The target was the N-terminal portion of a disulfide bond isomerase protein from Cyanophyceae. Its site combined an exposed β-strand edge, a neighbouring loop and a helical surface rich in aromatic side chains.

Target sequence: MNTKVLSIELTEVTGLFKVMVSIGENCHEFTMTAETDKMGDRQVHLINGDEKFWELFKFNQHLAQGLYNLTAKAYNGEAIEVPQDIGQFYADLPRNLVS

Starting minibinder, 94 residues: NEKKLIELLKKFSAEEVEDLIDFLKKVFKKNKKKRFFYFEINDDDDDFNDLLKLLNFFFWEAEEDDDPEEIFEELLRLFEEVLEELEEAEAEKQ

Backbone model:
Amino acid sequence: MNTKVLSIELTEVTGLFKVMVSIGENCHEFTMTAETDKMGDRQVHLINGDEKFWELFKFNQHLAQGLYNLTAKAYNGEAIEVPQDIGQFYADLPRNLVS
Amino acid sequence: NEKKLIELLKKFSAEEVEDLIDFLKKVFKKNKKKRFFYFEINDDDDDFNDLLKLLNFFFWEAEEDDDPEEIFEELLRLFEEVLEELEEAEAEKQ
């Protein structure tokens, strides 16, 4: 199924974003967070998603990574072109399909 | 990927590896039920950027039924072994 990022919206909370995607014909909304942290003297940004993001994309790493990259761009104030195709969603991915 | 991670870590000083270990402990303590994080890199150091890219892929490739804390602890053991090697090498130069 084709997956497109429909919007990444800034919220009133710094580093908190509302993200809307389409997976096939269905739309999904979730939040993603970005924060700055330090590794010694180096500045590192930590990007994460909420529980719904994880449930949607835990078996579609390539899509999750695309969303992390776009959220990082939004956090840095870079322009993001939407709607944007980020790849194919594979509904039948879990390798351990047995209970 | 373990061999590649070790080779990359050895390009850093013992102090830098110690800072990395401290950072990872902090991140996982704060987010201990989440196994997947993305570390965005805003740094011109190519070796450091390569390290973070590898860490992002390593954490994501863990299987669903794997214990996130166990995976993290195994990673820390690897990093601490490399740290000991770096400290020994630096001490030999003294």

All structures and binding outcomes here were computed rather than measured.

At the start, the binder's strand paired with target His45 and Ile47, its second helix lay over target Met39, and its third helix set Trp60 against the helical surface. Below, substituted positions and unlabelled residues are the binder's.

The first variant put glutamine in place of Glu40, a strand residue that hydrogen-bonded to target His45 and Asn76 and touched target Ala72. Relative to the starting design, it was predicted to bind about the same and was set aside. Gln40 kept only the backbone bond to target His45, suggesting that the glutamate's side-chain contacts added little.

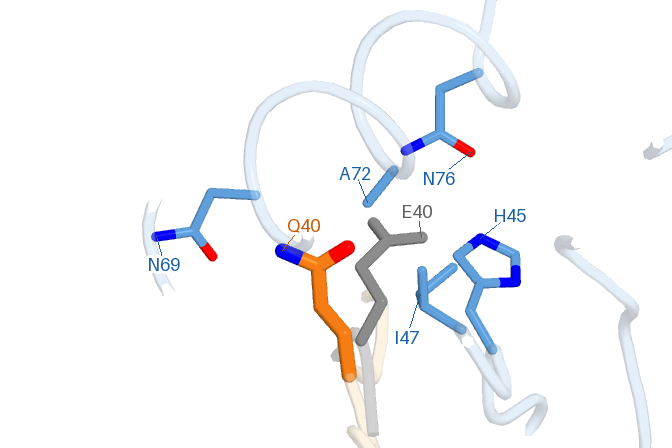
Glutamine in place of Glu40 near target His45, Ala72 and Asn76, with the old side chain gray, the new one orange and target residues blue. The close-ups each come from a single predicted structure, whose polar contacts are dashed; the discussion ignores those that don't recur across predictions.

Next came valine in place of Asn42, a loop residue grazing target His45, and methionine in place of Phe48, a third-helix residue on target Met39, Arg42 and Val44. These left a stronger predicted binder, which became the running best. Val42 made a backbone hydrogen bond with target Gln43 and lay along target Gln43 to His45, while Met48 held target Met39 and Arg42. Valine favors extended backbones and may have lengthened the strand pairing, though neither substitution was tested alone.

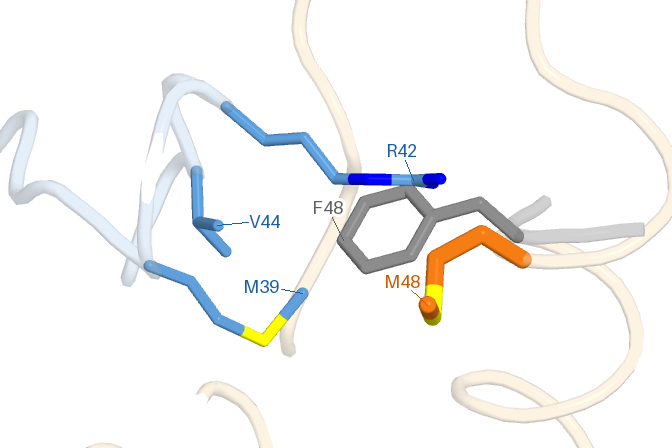
Methionine in place of Phe48, with target Met39, Arg42 and Val44.

Tyrosine in place of Phe23, which reached from the second helix to target Asp37, Met39, Val44 and Leu46, was paired with lysine in place of Glu40, opposite target His45. All told, this variant was modelled to bind no differently and was not kept. Tyr23 preserved most of the ring's packing and hydrogen-bonded to target Asp37, and Lys40 retained the backbone pairing.

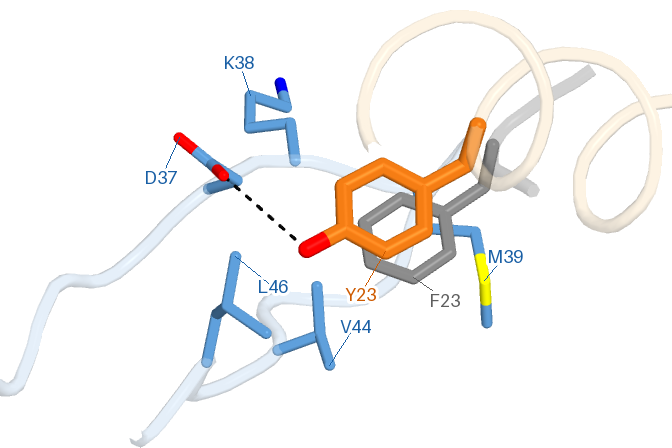
Tyrosine in place of Phe23, with target Asp37, Met39, Val44 and Leu46.

Methionine in place of Phe23 then came with tyrosine in place of Trp60, whose indole lay among target Trp54, Phe57, Lys58, Gln61, Ala64 and Tyr68. Relative to the running best, predicted binding was worse. Met23 touched only target Met39, and Tyr60 gained hydrogen bonds to the target backbone but lost target Trp54 and Tyr68. Those polar contacts apparently could not repay the lost packing.

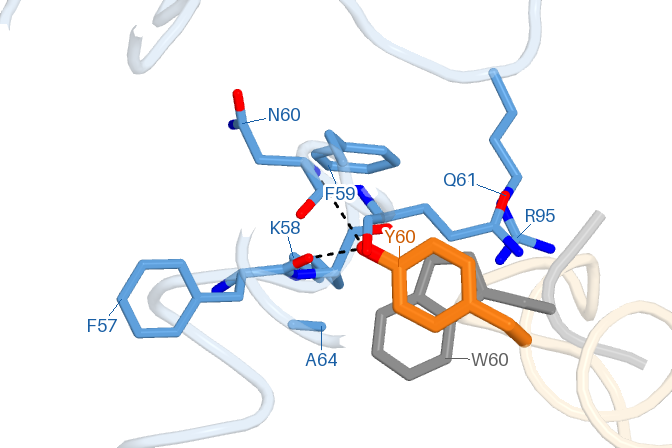
Tyrosine in place of Trp60, with target Phe57, Lys58, Asn60 and Gln61.

Another variant combined alanine in place of Phe23, leucine in place of Phe36, a loop residue against target Trp54, and threonine in place of Glu40. This left a far weaker predicted binder. The complex could not be modelled reliably, so no contacts explained the result, although removing two interface rings was a plausible cause.

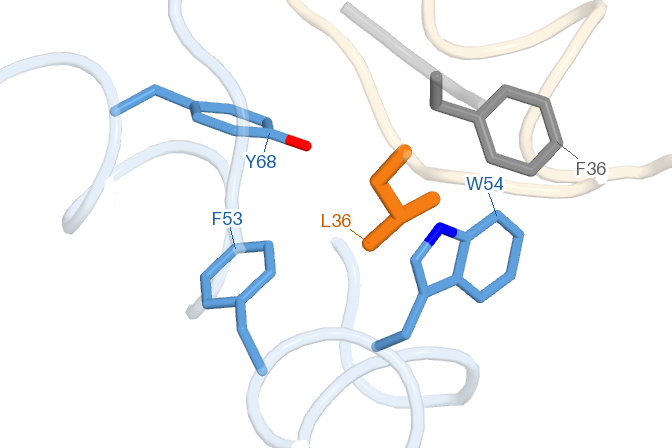
Leucine in place of Phe36, with target Phe53, Trp54 and Tyr68.

Glutamine in place of Phe23 was tried with glutamate in place of Asp45, a loop residue then without a lasting partner. All told, the variant was predicted to bind more weakly. The binder shifted, Gln23 met target Lys38 to Gly40, Glu45 stayed free, and Glu16 lost its salt bridge to target Arg42. An amide probably suited the greasy patch at target Val44 and Leu46 poorly.

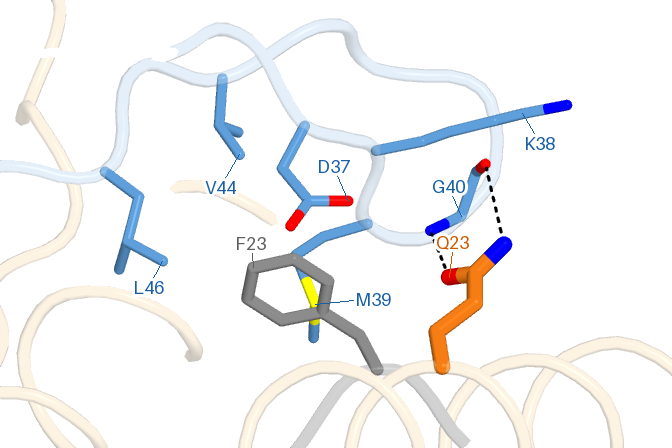
Glutamine in place of Phe23, with target Lys38, Met39 and Gly40.

The strand next received asparagine in place of Tyr38, glutamine in place of Glu40 and leucine in place of Ile41. Tyr38 had touched target Ile47 and Tyr68 and hydrogen-bonded to target Asn69, while Ile41 had leaned on target Arg42. Relative to the running best, the variant was predicted to bind better and was carried forward. Asn38 hydrogen-bonded to target Gln65, Gln40 took over target Asn69, and Leu41 stayed on target Arg42. Since Gln40 alone had been neutral, any benefit from it probably depended on its new neighbours.

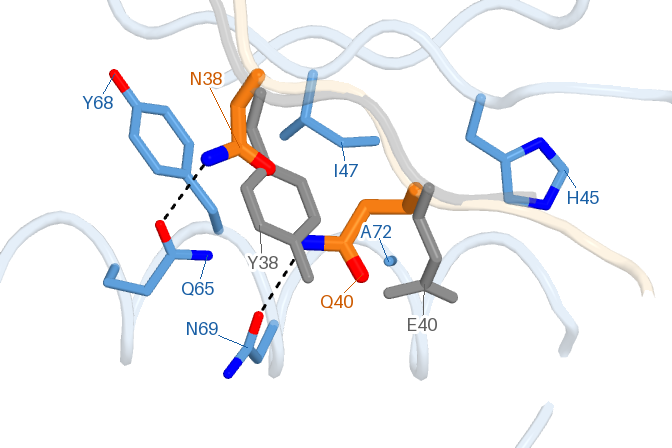
Asparagine in place of Tyr38 and glutamine in place of Glu40, with target Gln65, Tyr68 and Asn69.

Tyrosine in place of Glu16, the second helix's partner for target Arg42, came with serine in place of Lys34, a loop residue brushing target Asn48, and isoleucine in place of Phe36. These left a weaker predicted binder. Tyr16 and Ile36 made only glancing contacts and Ser34 none, so the lost salt bridge or the lost packing against target Trp54 could have been responsible.

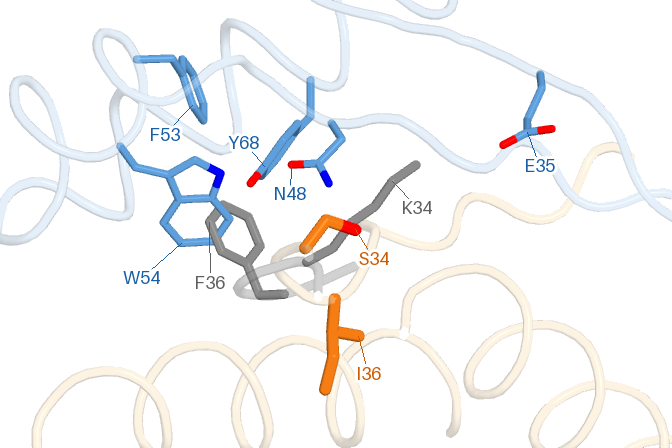
Isoleucine in place of Phe36 and serine in place of Lys34, with target Asn48 and Trp54.

Phenylalanine in place of Asn38, the partner of target Gln65, was tested alone. All told, it was modelled to bind more weakly. Phe38 kept target Ile47 and Tyr68, but the bond to target Gln65 vanished, as did Gln40's to target Asn69, suggesting that this polar network mattered.

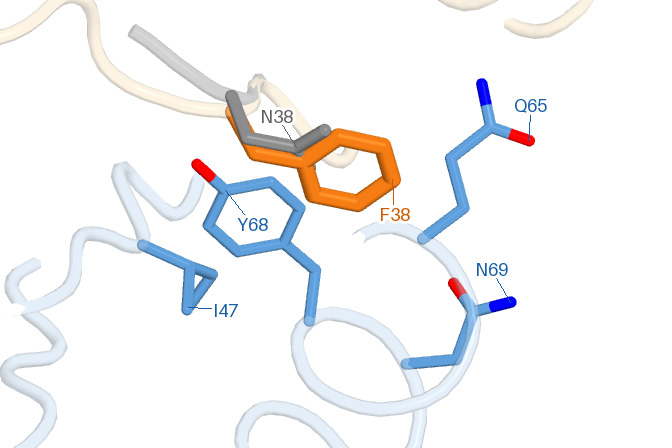
Phenylalanine in place of Asn38, with target Ile47, Gln65, Tyr68 and Asn69.

Isoleucine in place of Phe39, a strand residue on target Val44 and Leu46, was paired with glutamate in place of Asp45, by now salt-bridged to target Arg42. Relative to the running best, predicted binding improved, and both were kept. Ile39 only skimmed the target and Glu45 was free, but Asp46 took up target Arg42. The substituted residues' own contacts did not explain the gain; the loop may have settled better.

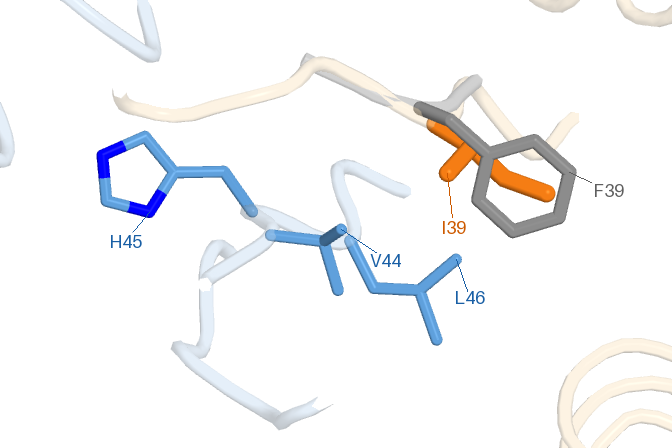
Isoleucine in place of Phe39, with target Val44, His45 and Leu46.

On the second helix came serine in place of Glu16, paired with target Arg42, and threonine in place of Asp19, against target Gly40. These left an equally good predicted binder and were set aside. Ser16 lost the salt bridge and Thr19 touched target Met39, while Asp47 paired with target Arg42, perhaps compensating.

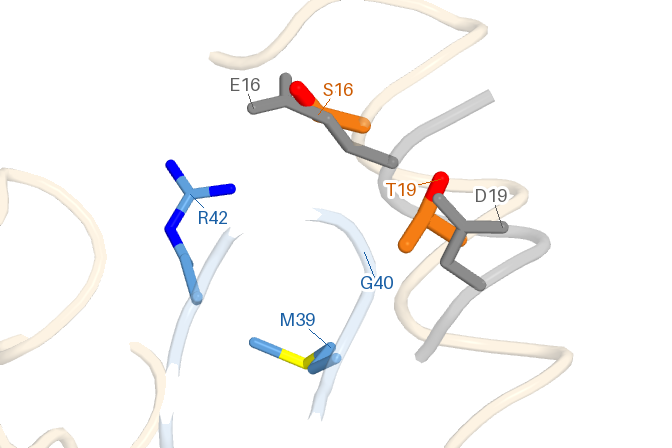
Threonine in place of Asp19 and serine in place of Glu16, with target Met39, Gly40 and Arg42.

Arginine in place of Glu64 reversed a third-helix charge that had paired with target Arg95. All told, this variant was predicted to bind more strongly and became the running best. Arg64 lay against target Trp54, Lys58 and Phe59, where its long chain and flat cationic head probably suited the aromatic rings.

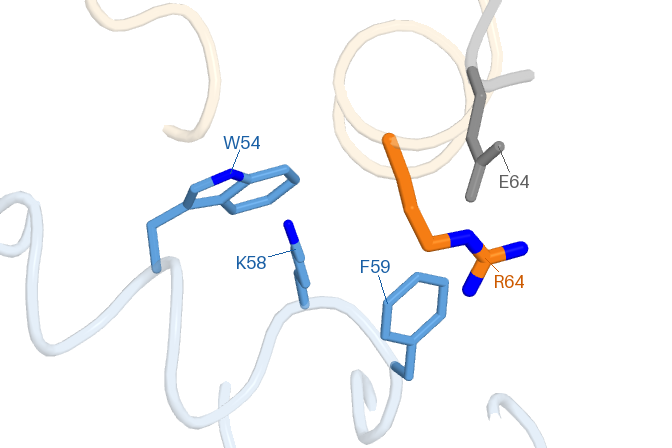
Arginine in place of Glu64, the old binder laid onto the new pose, with target Trp54, Lys58 and Phe59.

Leucine in place of Phe23 came with two third-helix substitutions: proline in place of Glu61, which grazed target Gln61, and serine in place of Glu63, which rested on target Trp54. Relative to the running best, predicted binding was worse. Leu23 kept only target Met39 and Val44, and Pro61 and Ser63 scarcely reached the target. Lost packing and a proline-strained helix were both plausible causes.

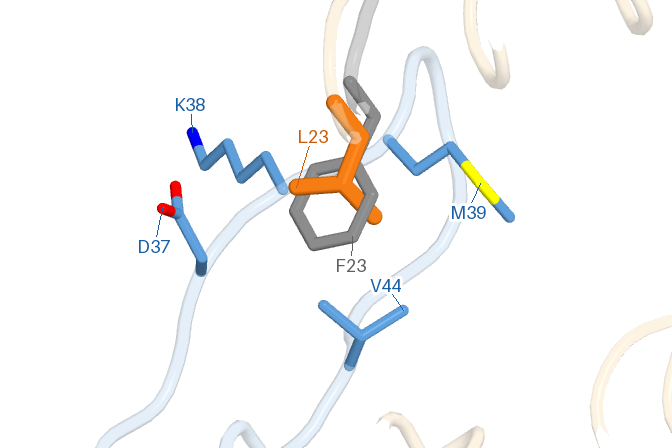
Leucine in place of Phe23, with target Asp37, Lys38, Met39 and Val44.

Leucine in place of Glu2, off the interface on the first helix, accompanied isoleucine in place of Phe37, a loop residue on target Leu46. These left a weaker predicted binder. Ile37 added target Ile47 and Asn48, but Phe36 lost target Asn48 to Asp50, suggesting a costly rearrangement of the loop.

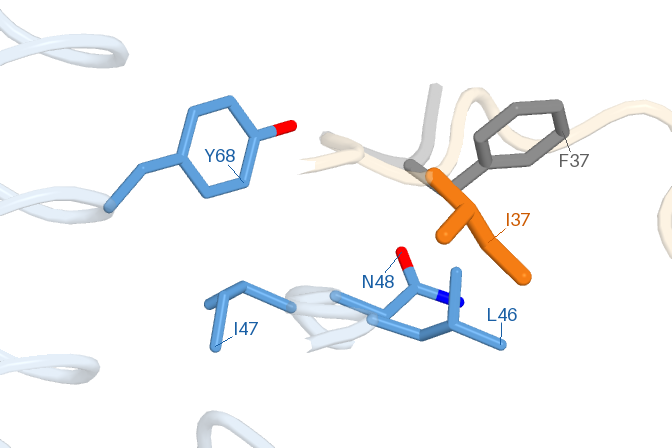
Isoleucine in place of Phe37, with target Leu46, Ile47 and Asn48.

Alanine went in place of both Glu92 and Lys93, fourth-helix residues clear of the target. All told, the variant was modelled to bind no differently and was not kept. The alanines were presumably too distant to matter.

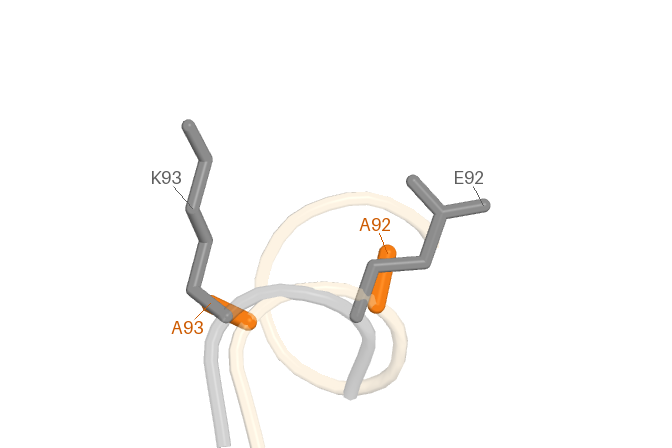
Alanine in place of Glu92 and Lys93, with no target residue near enough to draw.

Asparagine in place of Asp19, on target Gly40, came with leucine in place of Asp46, the loop's partner for target Arg42. Relative to the running best, predicted binding was about the same, and neither was kept. Asn19 held its contact and Leu46 made none, while Glu45 took over the salt bridge, probably covering the loss.

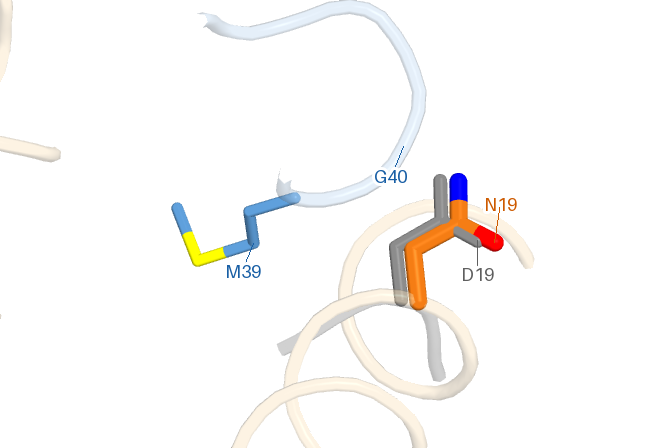
Asparagine in place of Asp19, with target Met39 and Gly40.

Valine in place of Phe23 was combined with glycine in place of Phe37, on target Leu46, and glutamate in place of Val42, along target Gln43 to His45. These left a weaker predicted binder. Val23 kept only target Met39, Gly37 lost target Leu46, and Glu42 held only target Gln43. Thinner hydrophobic packing was the likely reason, though no single position could be blamed.

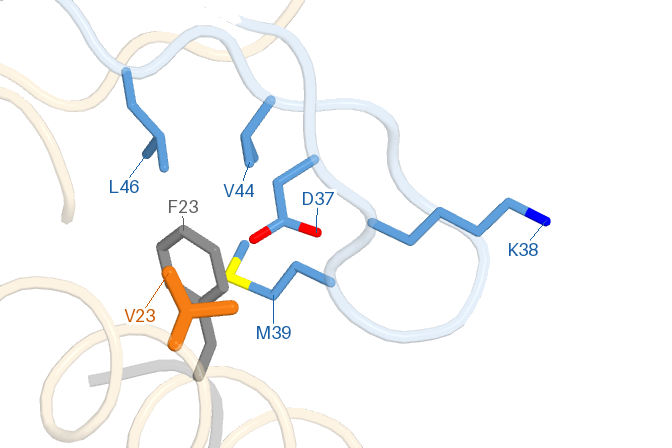
Valine in place of Phe23, with target Asp37, Lys38, Met39 and Val44.

The overall best carried Asn38, Ile39, Gln40, Leu41, Val42, Glu45, Met48 and Arg64. It was predicted to bind far better than the start, with a confidently modelled interface.

Final sequence: NEKKLIELLKKFSAEEVEDLIDFLKKVFKKNKKKRFFNIQLVDDEDDMNDLLKLLNFFFWEAERDDDPEEIFEELLRLFEEVLEELEEAEAEKQ

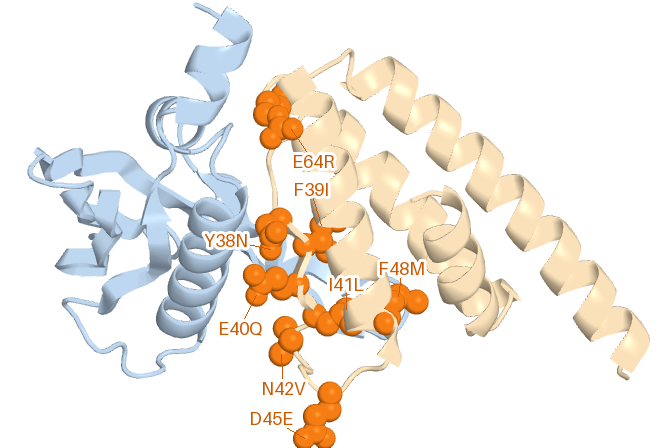
The final complex, with the target pale blue, the binder pale orange and the substituted side chains as orange spheres.

The predictions favored a binder that paired its backbone with target Gln43, His45 and Ile47, with valine at 42 and amides at 38 and 40 reaching target Gln65 and Asn69. They favored aromatic rings at 23, over target Met39 and Val44, and at 36 and 37, along with tryptophan at 60 and arginine at 64 against the surface around target Trp54. Target Arg42 seemed to want nearby carboxylates, whose exact positions could vary. The things to avoid were phenylalanine at 38 and smaller or non-aromatic side chains at 23, 36, 37 and 60, although those four positions were only ever changed alongside others.